# Changes to a minibinder against a spider peptidase A2 domain-containing protein

The target is a peptidase A2 domain-containing protein from Araneus ventricosus.

Target sequence: MTATGDLQKFDRLLITDRKSDLRFSVDSGASISFVPAKIYRGRRGSNFMLSAANSTRIRTYGELHLNINIGLRRIFPFAFIIANVSHPILGMDFLTKYALILDFKKKLLTDSLTSLQAVGTPSR

Starting binder: DDEVYLRAVDADGRTYLISLSFFRRIRAAQRAGDTGEARRLRDQLSPVKQAIFRLYARFAEFGLLPQ

Folding the sequences together gives this model.
């Protein structure tokens, strides 16, 4: 598991945030949730290149707070790192904070607290 | 030197270092709920290093700190 996910080794499911209209990749291979810098401009003073495990370097551009609405009859407030990712990512930090369970075979994201489910689409 | 450092480079190429031991002291105070001690330690970092601390704290949650 890496900060941005090893896209070749992990399953992904697309779910749309109804408030922002962003299509998030729910990525169990990603430890951290991100939004793309090409969509969101961060402040210059928040631009940092960090070194993560496995000699991975991550350039970040600040944080963006969103109130995520993915159809589970709850709003999920969360601070996303703005980074050089190609698409928005809901990583394990989001999933574990809110006790959400990803089921790729059924194409579902399940809220373990309420048993409600959000239906996604497979990512190519 | 036995110190391990978390490293960040800003947009101007400037390098910032936070000792891993000091990082861990702040995190331990936070996990213990000792908000006064956590703030006292955090305030010893410059404002830029405080921003870097927050980013690395997210990495630490998932075992992603460099070695």
């Amino acid at each position: 598991m890496t900060a941005t996910g090893d896209l070749q080794k992990f399953d992904r499911l697309l779910i749309t945030d109804r408030k922002s209209d962003l299509r998030f990749s729910v990525d169990s291979g990603a430890s951290i949730s991100f939004v793309p810098a090409k969509i969101y401009r961060g402040r210059r003073g928040s631009n940092f290149m960090l070194s993560a495990a496995n000699s991975t370097r991550i350039r970040t551009y600040g944080e963006l707070h969103l109130n995520i609405n993915i159809g589970l009859r709850r709003i999920f407030p969360f601070a996303f790192i703005i980074a050089n990712v190609s698409h928005p990512i809901l990583g394990m930090d989001f999933l574990t904070k809110y006790a959400l369970i990803l089921d790729f075979k059924k194409k579902l994201l399940t809220d373990s607290l309420t048993s409600l489910q959000a239906v996604g689409t497979p990512s190519r | 030197d036995d110190e391990v450092y978390l490293r960040a480079v800003d947009a101007d190429g400037r390098t910032y270092l936070i000792s891993l031991s000091f990082f861990r002291r702040i995190r331990a105070a936070q996990r213990a709920g000792d908000t006064g001690e956590a703030r006292r330690l955090r305030d010893q970092l410059s404002p830029v290093k405080q921003a870097i601390f927050r980013l690395y704290a997210r990495f630490a949650e998932f075992g992603l700190l460099p070695q």

All structures and binding effects described here are computed predictions, not measurements.

## 1. V9I, I52L, R58F

The first candidate changes three binder residues. Strand residue V9 forms a backbone hydrogen bond with target M49, and I52, in helix 3, rests on target F48. R58, in the same helix, forms salt bridges with target E63 and D93, hydrogen-bonds to the A79 backbone and contacts I81.

Predicted binding after these changes is greatly reduced, and no reliable complex emerges. Phenylalanine cannot replace arginine's charge pairing, making R58F the likeliest cause, although it is not isolated.

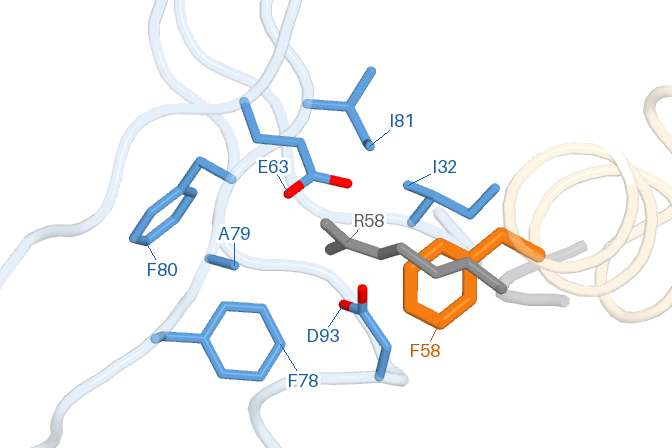
R58F near target E63, A79 and D93, with the old side chain gray, the new one orange and target residues blue. These views use one predicted model apiece and draw its polar contacts as dashes; the text follows the consensus of the predictions, so the two can differ.

## 2. V4P, R7E

Binder loop residue V4 has no lasting target contact, and strand residue R7 only grazes target M49, L50 and S51.

Judged against the running best, the pair improves predicted binding and is carried forward. Both positions remain peripheral, while binder L64 gains contact with target I32 and binder Y56 stops nestling against target S51. These shifts do not explain the gain.

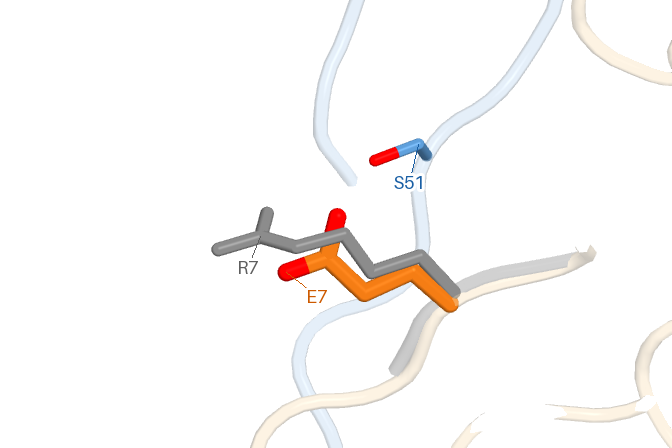
R7E beside target S51.

## 3. R58V, F59Y

Binder R58 holds the salt bridges, and its neighbor F59 sits among target I32, L50, A52 and I58.

The variant is predicted to bind far less tightly than the running best. V58 retains only target I81, while Y59 touches I32, L50 and I81 but leaves A52 and I58. Lost charge pairing and a hydroxyl in nonpolar surroundings could both contribute.

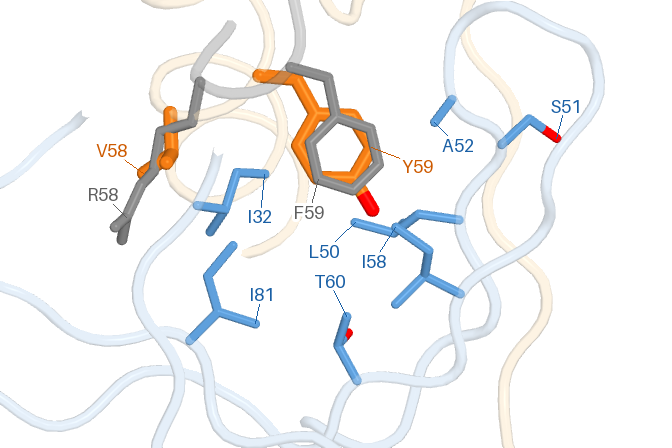
R58V and F59Y with target I32, L50, I58 and I81.

## 4. A51W, Y56N, R58I

In binder helix 3, A51 skims target F48, Y56 contacts target L50 and hydrogen-bonds to the S51 backbone, and R58 pairs with target E63 and D93.

Computed binding falls sharply, leaving no dependable placement. Again a nonpolar residue replaces R58, suggesting that its charge matters, though the bulky tryptophan or lost tyrosine may add to the cost.

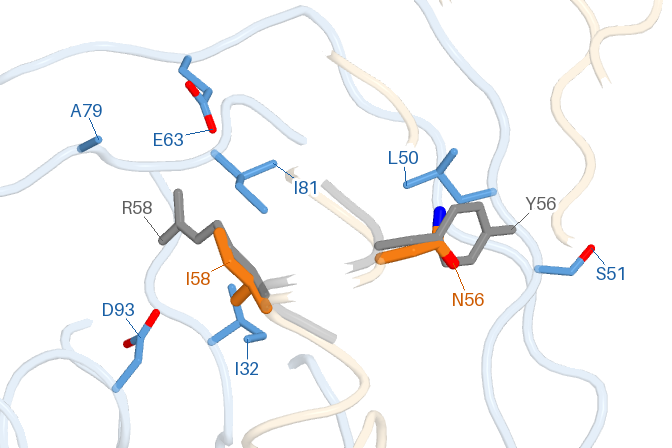
R58I and Y56N laid onto the earlier design's pose, near target L50, S51, E63 and D93.

## 5. Y5E, A51E, F62G

Binder Y5 makes no consistent contact, A51 lies at the edge of target F48, and F62 leans on target S31, M92 and D93.

Relative to the running best, these changes confer improved predicted binding and are kept. E51 hydrogen-bonds to target S46 and contacts F48, the G62 backbone bonds to target S31, and E5 brushes target S51 to A53. Binder E7 now bonds to target S51 through backbone and side chain, while binder Y56 loses its hold. The added hydrogen bonds plausibly outweigh the losses, but no single change can be credited.

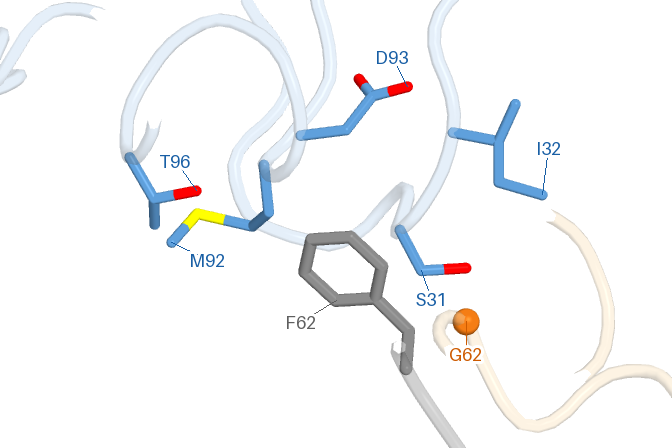
F62G near target S31, M92 and D93.

## 6. E7R, E51A, L55I

Binder E7 and E51 hydrogen-bond to target S51 and S46, respectively, and L55, in helix 3, spans target F48 and L50.

The modelled complex is weaker than the running best. R7 loses its bonds, A51 disengages, and I55 trades target F48 for T60. The result fits a useful role for the glutamates, although isoleucine's branching may also suit this site poorly.

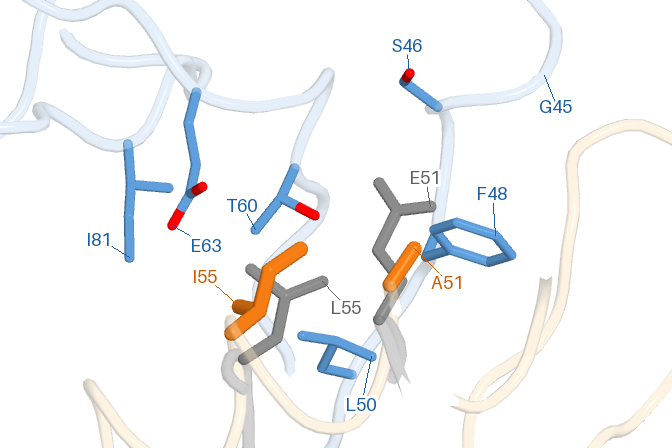
L55I and E51A near target S46, F48, L50 and T60.

## 7. A11P, L55D, F59L

Binder loop residue A11 touches target R44 and bonds to it through the backbone. L55 covers target F48 and L50, and F59 now fills a pocket of target I32, F34, L50, I58, T60 and I81.

Predicted binding is much reduced, with no trustworthy arrangement. Aspartate brings charge to a hydrophobic surface, leucine may underfill the pocket, and proline restricts the loop; any could be responsible.

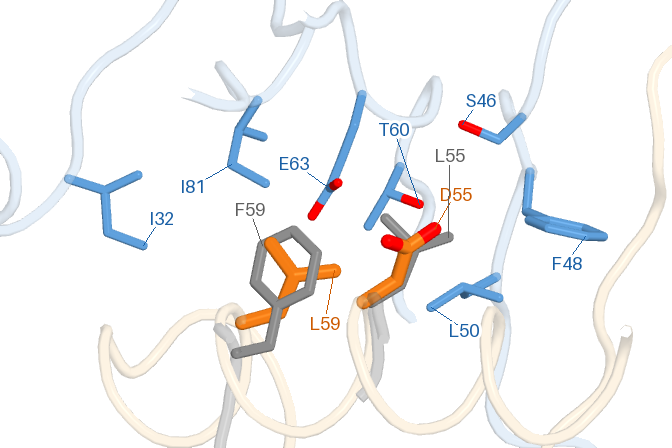
F59L and L55D with target I32, F48, L50 and I81.

## 8. E5K, L55H

Binder E5 has only glancing contact with target S51 to A53, whereas L55 lies directly against target F48 and L50.

Against the running best, the pair greatly diminishes expected binding, and the binder cannot be placed reliably. A polar histidine on this nonpolar patch is the more obvious suspect, but the charge reversal at position 5 may matter too.

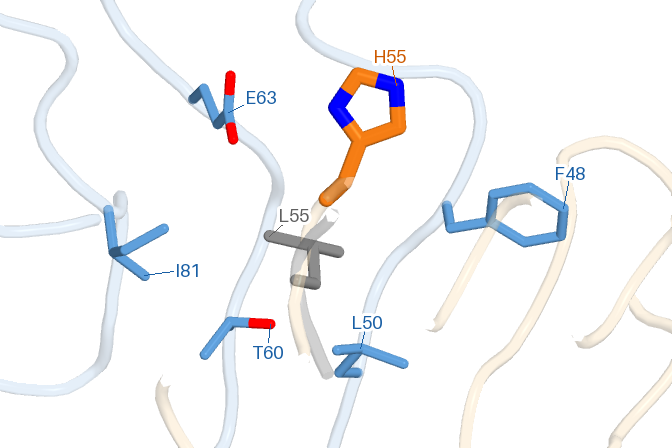
L55H beside target F48 and L50.

## 9. E5D, D12E, L64I

Binder E5 is peripheral, loop residue D12 forms a salt bridge with target R44, and loop residue L64 lightly touches target S31, I32 and I58.

The variant is predicted to bind less tightly than the running best. D5 gains a backbone bond with target A53 and I64 settles against target I32 and I58, but E12 loses the salt bridge and binder E7 its side-chain bond. Side-chain length, as well as charge, may matter at position 12.

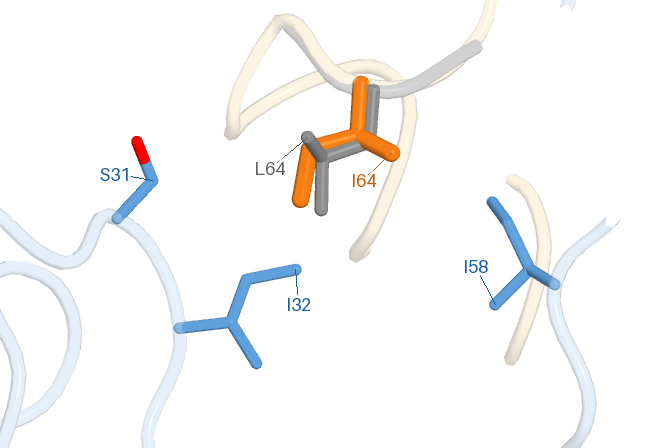
L64I with target S31, I32 and I58.

## 10. V9E, E51A, L55I

Binder V9 pairs with the target M49 backbone, E51 engages target S46 and F48, and L55 contacts target F48 and L50.

Computed binding after these changes is greatly reduced. E9 keeps the backbone bond, but A51 loses target S46, I55 retains only L50, and binder E7 releases target S51. Candidate 6 shares E51A and L55I and falls less far, suggesting that V9E costs more than E7R in this setting.

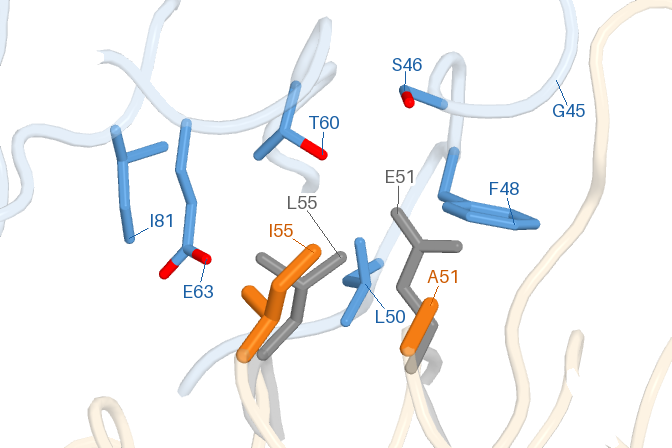
L55I and E51A beside target S46, F48 and L50.

## 11. E5I, L6E, E51I

Binder strand residues E5 and L6 graze the target around S51 and A52, and E51 hydrogen-bonds to target S46.

Compared with the running best, the changes diminish predicted binding. I5 makes no stable contact, while E6 bonds to the backbone of target A52 and A53. I51 keeps target F48 but cannot bond to S46, and binder L55 slips off target L50. These losses apparently outweigh the new bonds.

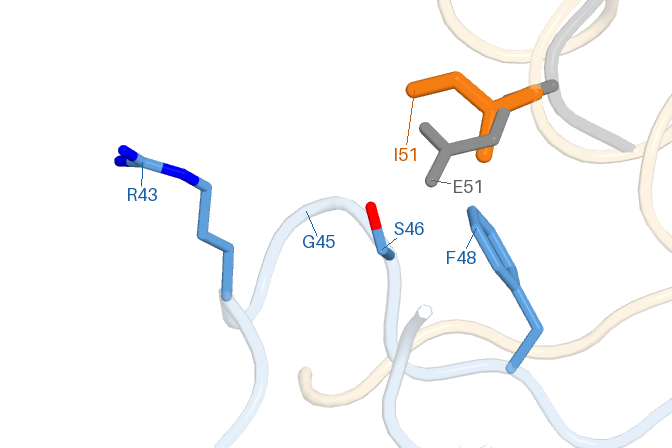
E51I near target S46 and F48.

## 12. E7Q, F59Q, L64A

Binder E7 bonds to target S51, F59 occupies the hydrophobic pocket, and L64 skirts target I32 and I58.

This variant is expected to bind far less tightly than the running best, and its position is unresolved. A polar glutamine replacing the pocket's aromatic ring is the most plausible cause, though it is not tested alone.

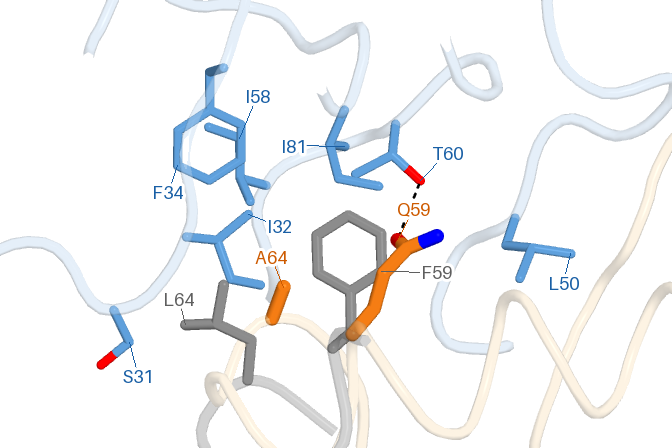
F59Q and L64A with target I32, F34, L50 and I58.

## 13. F23L, D43S, F53Y

Binder F23, D43 and F53 lie in helices 1, 2 and 3, respectively, and none makes sustained contact with the target.

Predicted binding is improved, and this candidate becomes the running best. The new residues also stay clear of the target, but binder Y16, in the second strand, now meets target F48. An indirect adjustment of the fold is possible; the contacts do not establish a cause.

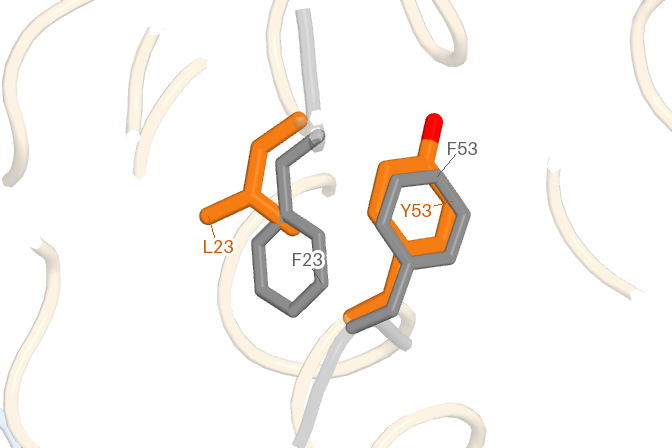
F23L and F53Y, with no target residue close enough to draw.

## 14. D10K, A11Q, L20E

Binder D10 rests on target F48, A11 engages target R44, and L20, in helix 1, just reaches target A52.

Judged against the running best, these changes greatly weaken modelled binding and yield no credible complex. Lysine may be unwelcome in a turn that faces target R44, or glutamate at position 20 may disturb the fold.

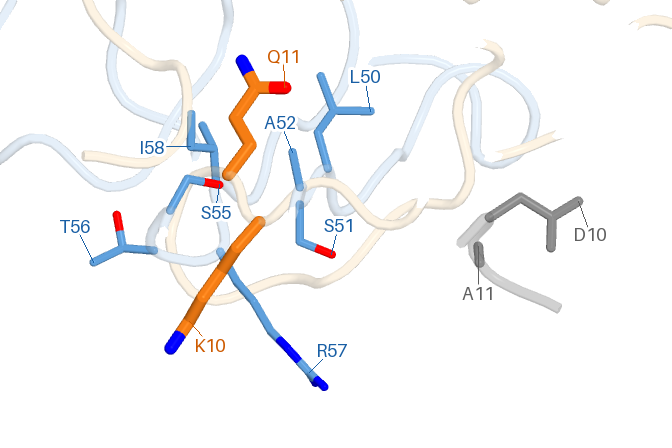
A11Q and D10K laid onto the earlier design's pose, with target L50, S51, A52 and I58.

## 15. E5K, L6V, A11P

Binder E5 and L6 lie loosely alongside target S51, and the A11 backbone hydrogen-bonds to target R44.

The predicted complex is much weaker than the running best. K5 and V6 remain marginal, P11 touches target N47 instead of R44, and binder F59 loses target L50. Proline, rigid and lacking a backbone NH, may distort the turn, although E5K also appears in the unfavorable candidate 8.

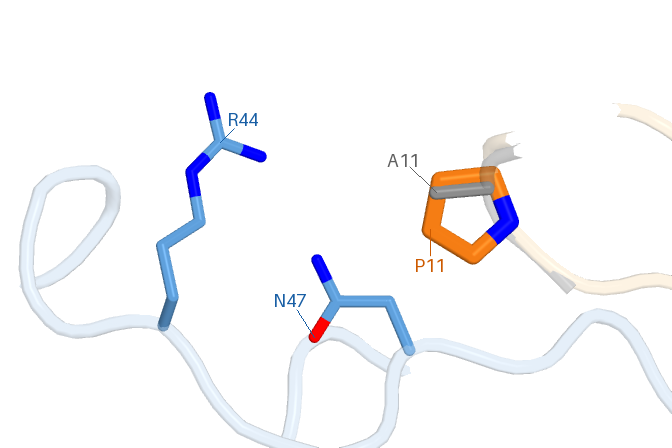
A11P with target R44 and N47.

## 16. Y16D, V48A, L55E

Binder Y16, V48 (helix 3) and L55 all press against target F48, and L55 also reaches target L50.

Predicted binding drops steeply, with no well-defined complex. Introducing carboxylates and shrinking the valine probably dismantles the hydrophobic cradle around target F48.

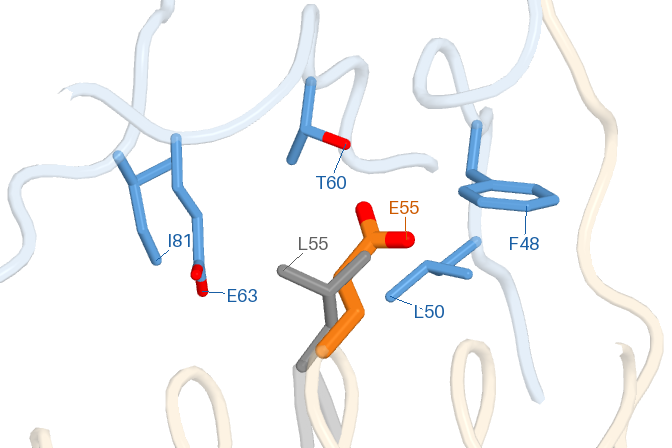
L55E laid onto the earlier design's pose, near target F48 and L50.

## 17. L6E, A8L, F59M

Binder strand residues L6 and A8 make light contact around target L50, while F59 fills the pocket beside it.

Relative to the running best, the changes confer much poorer predicted binding, and placement is uncertain. Flexible methionine may substitute badly for the ring, or the larger L8 may crowd the interface. L6E is compatible with a defined complex in candidate 11, making it a less likely sole cause.

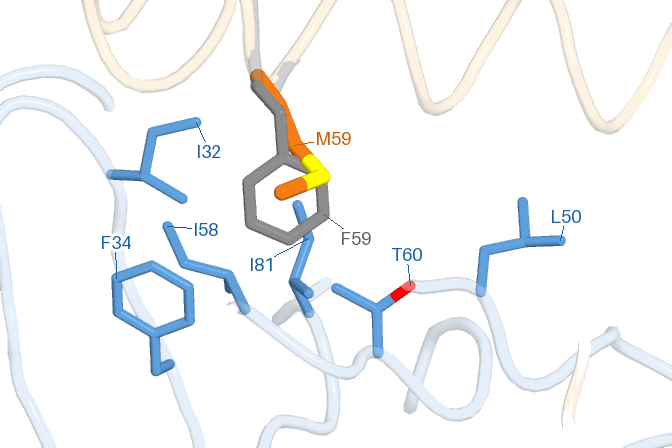
F59M among target I32, F34, L50, I58 and I81.

## Final design

Candidate 13 is the best overall, with a confidently modelled interface and far better predicted binding than the start. It carries V4P, Y5E, R7E, F23L, D43S, A51E, F53Y and F62G.

Final binder: DDEPELEAVDADGRTYLISLSFLRRIRAAQRAGDTGEARRLRSQLSPVKQEIYRLYARFAEGGLLPQ

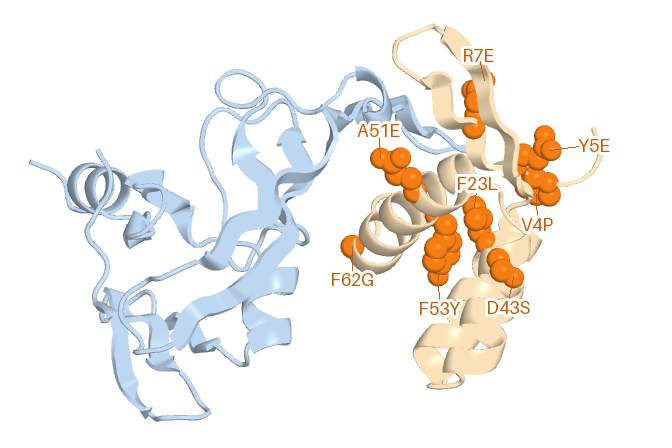
The final complex, with the target pale blue, the binder pale orange and side chains that differ from the start as orange spheres.

## What the predictions favor

The predictions favor a binder strand paired through positions 7 and 9 with target S51 and M49, beside a helix covering the hydrophobic surface. Binder F59 supplies an aromatic ring to the pocket around target I32, F34, L50 and I81. L55 bridges target F48 and L50, with binder Y16, V48 and I52 also enclosing F48.

Around this core, they favor arginine at binder position 58 for target E63 and D93, aspartate at 12 for target R44, and glutamates at 7 and 51 for target S51 and S46. Binder A11 and G62 contribute backbone hydrogen bonds.

Changes to avoid include nonpolar residues at binder position 58, polar or charged ones at 55, proline at 11 and the tested replacements of F59. Every candidate containing one is predicted to bind much worse, but changes always come in groups, so individual preferences remain inferences.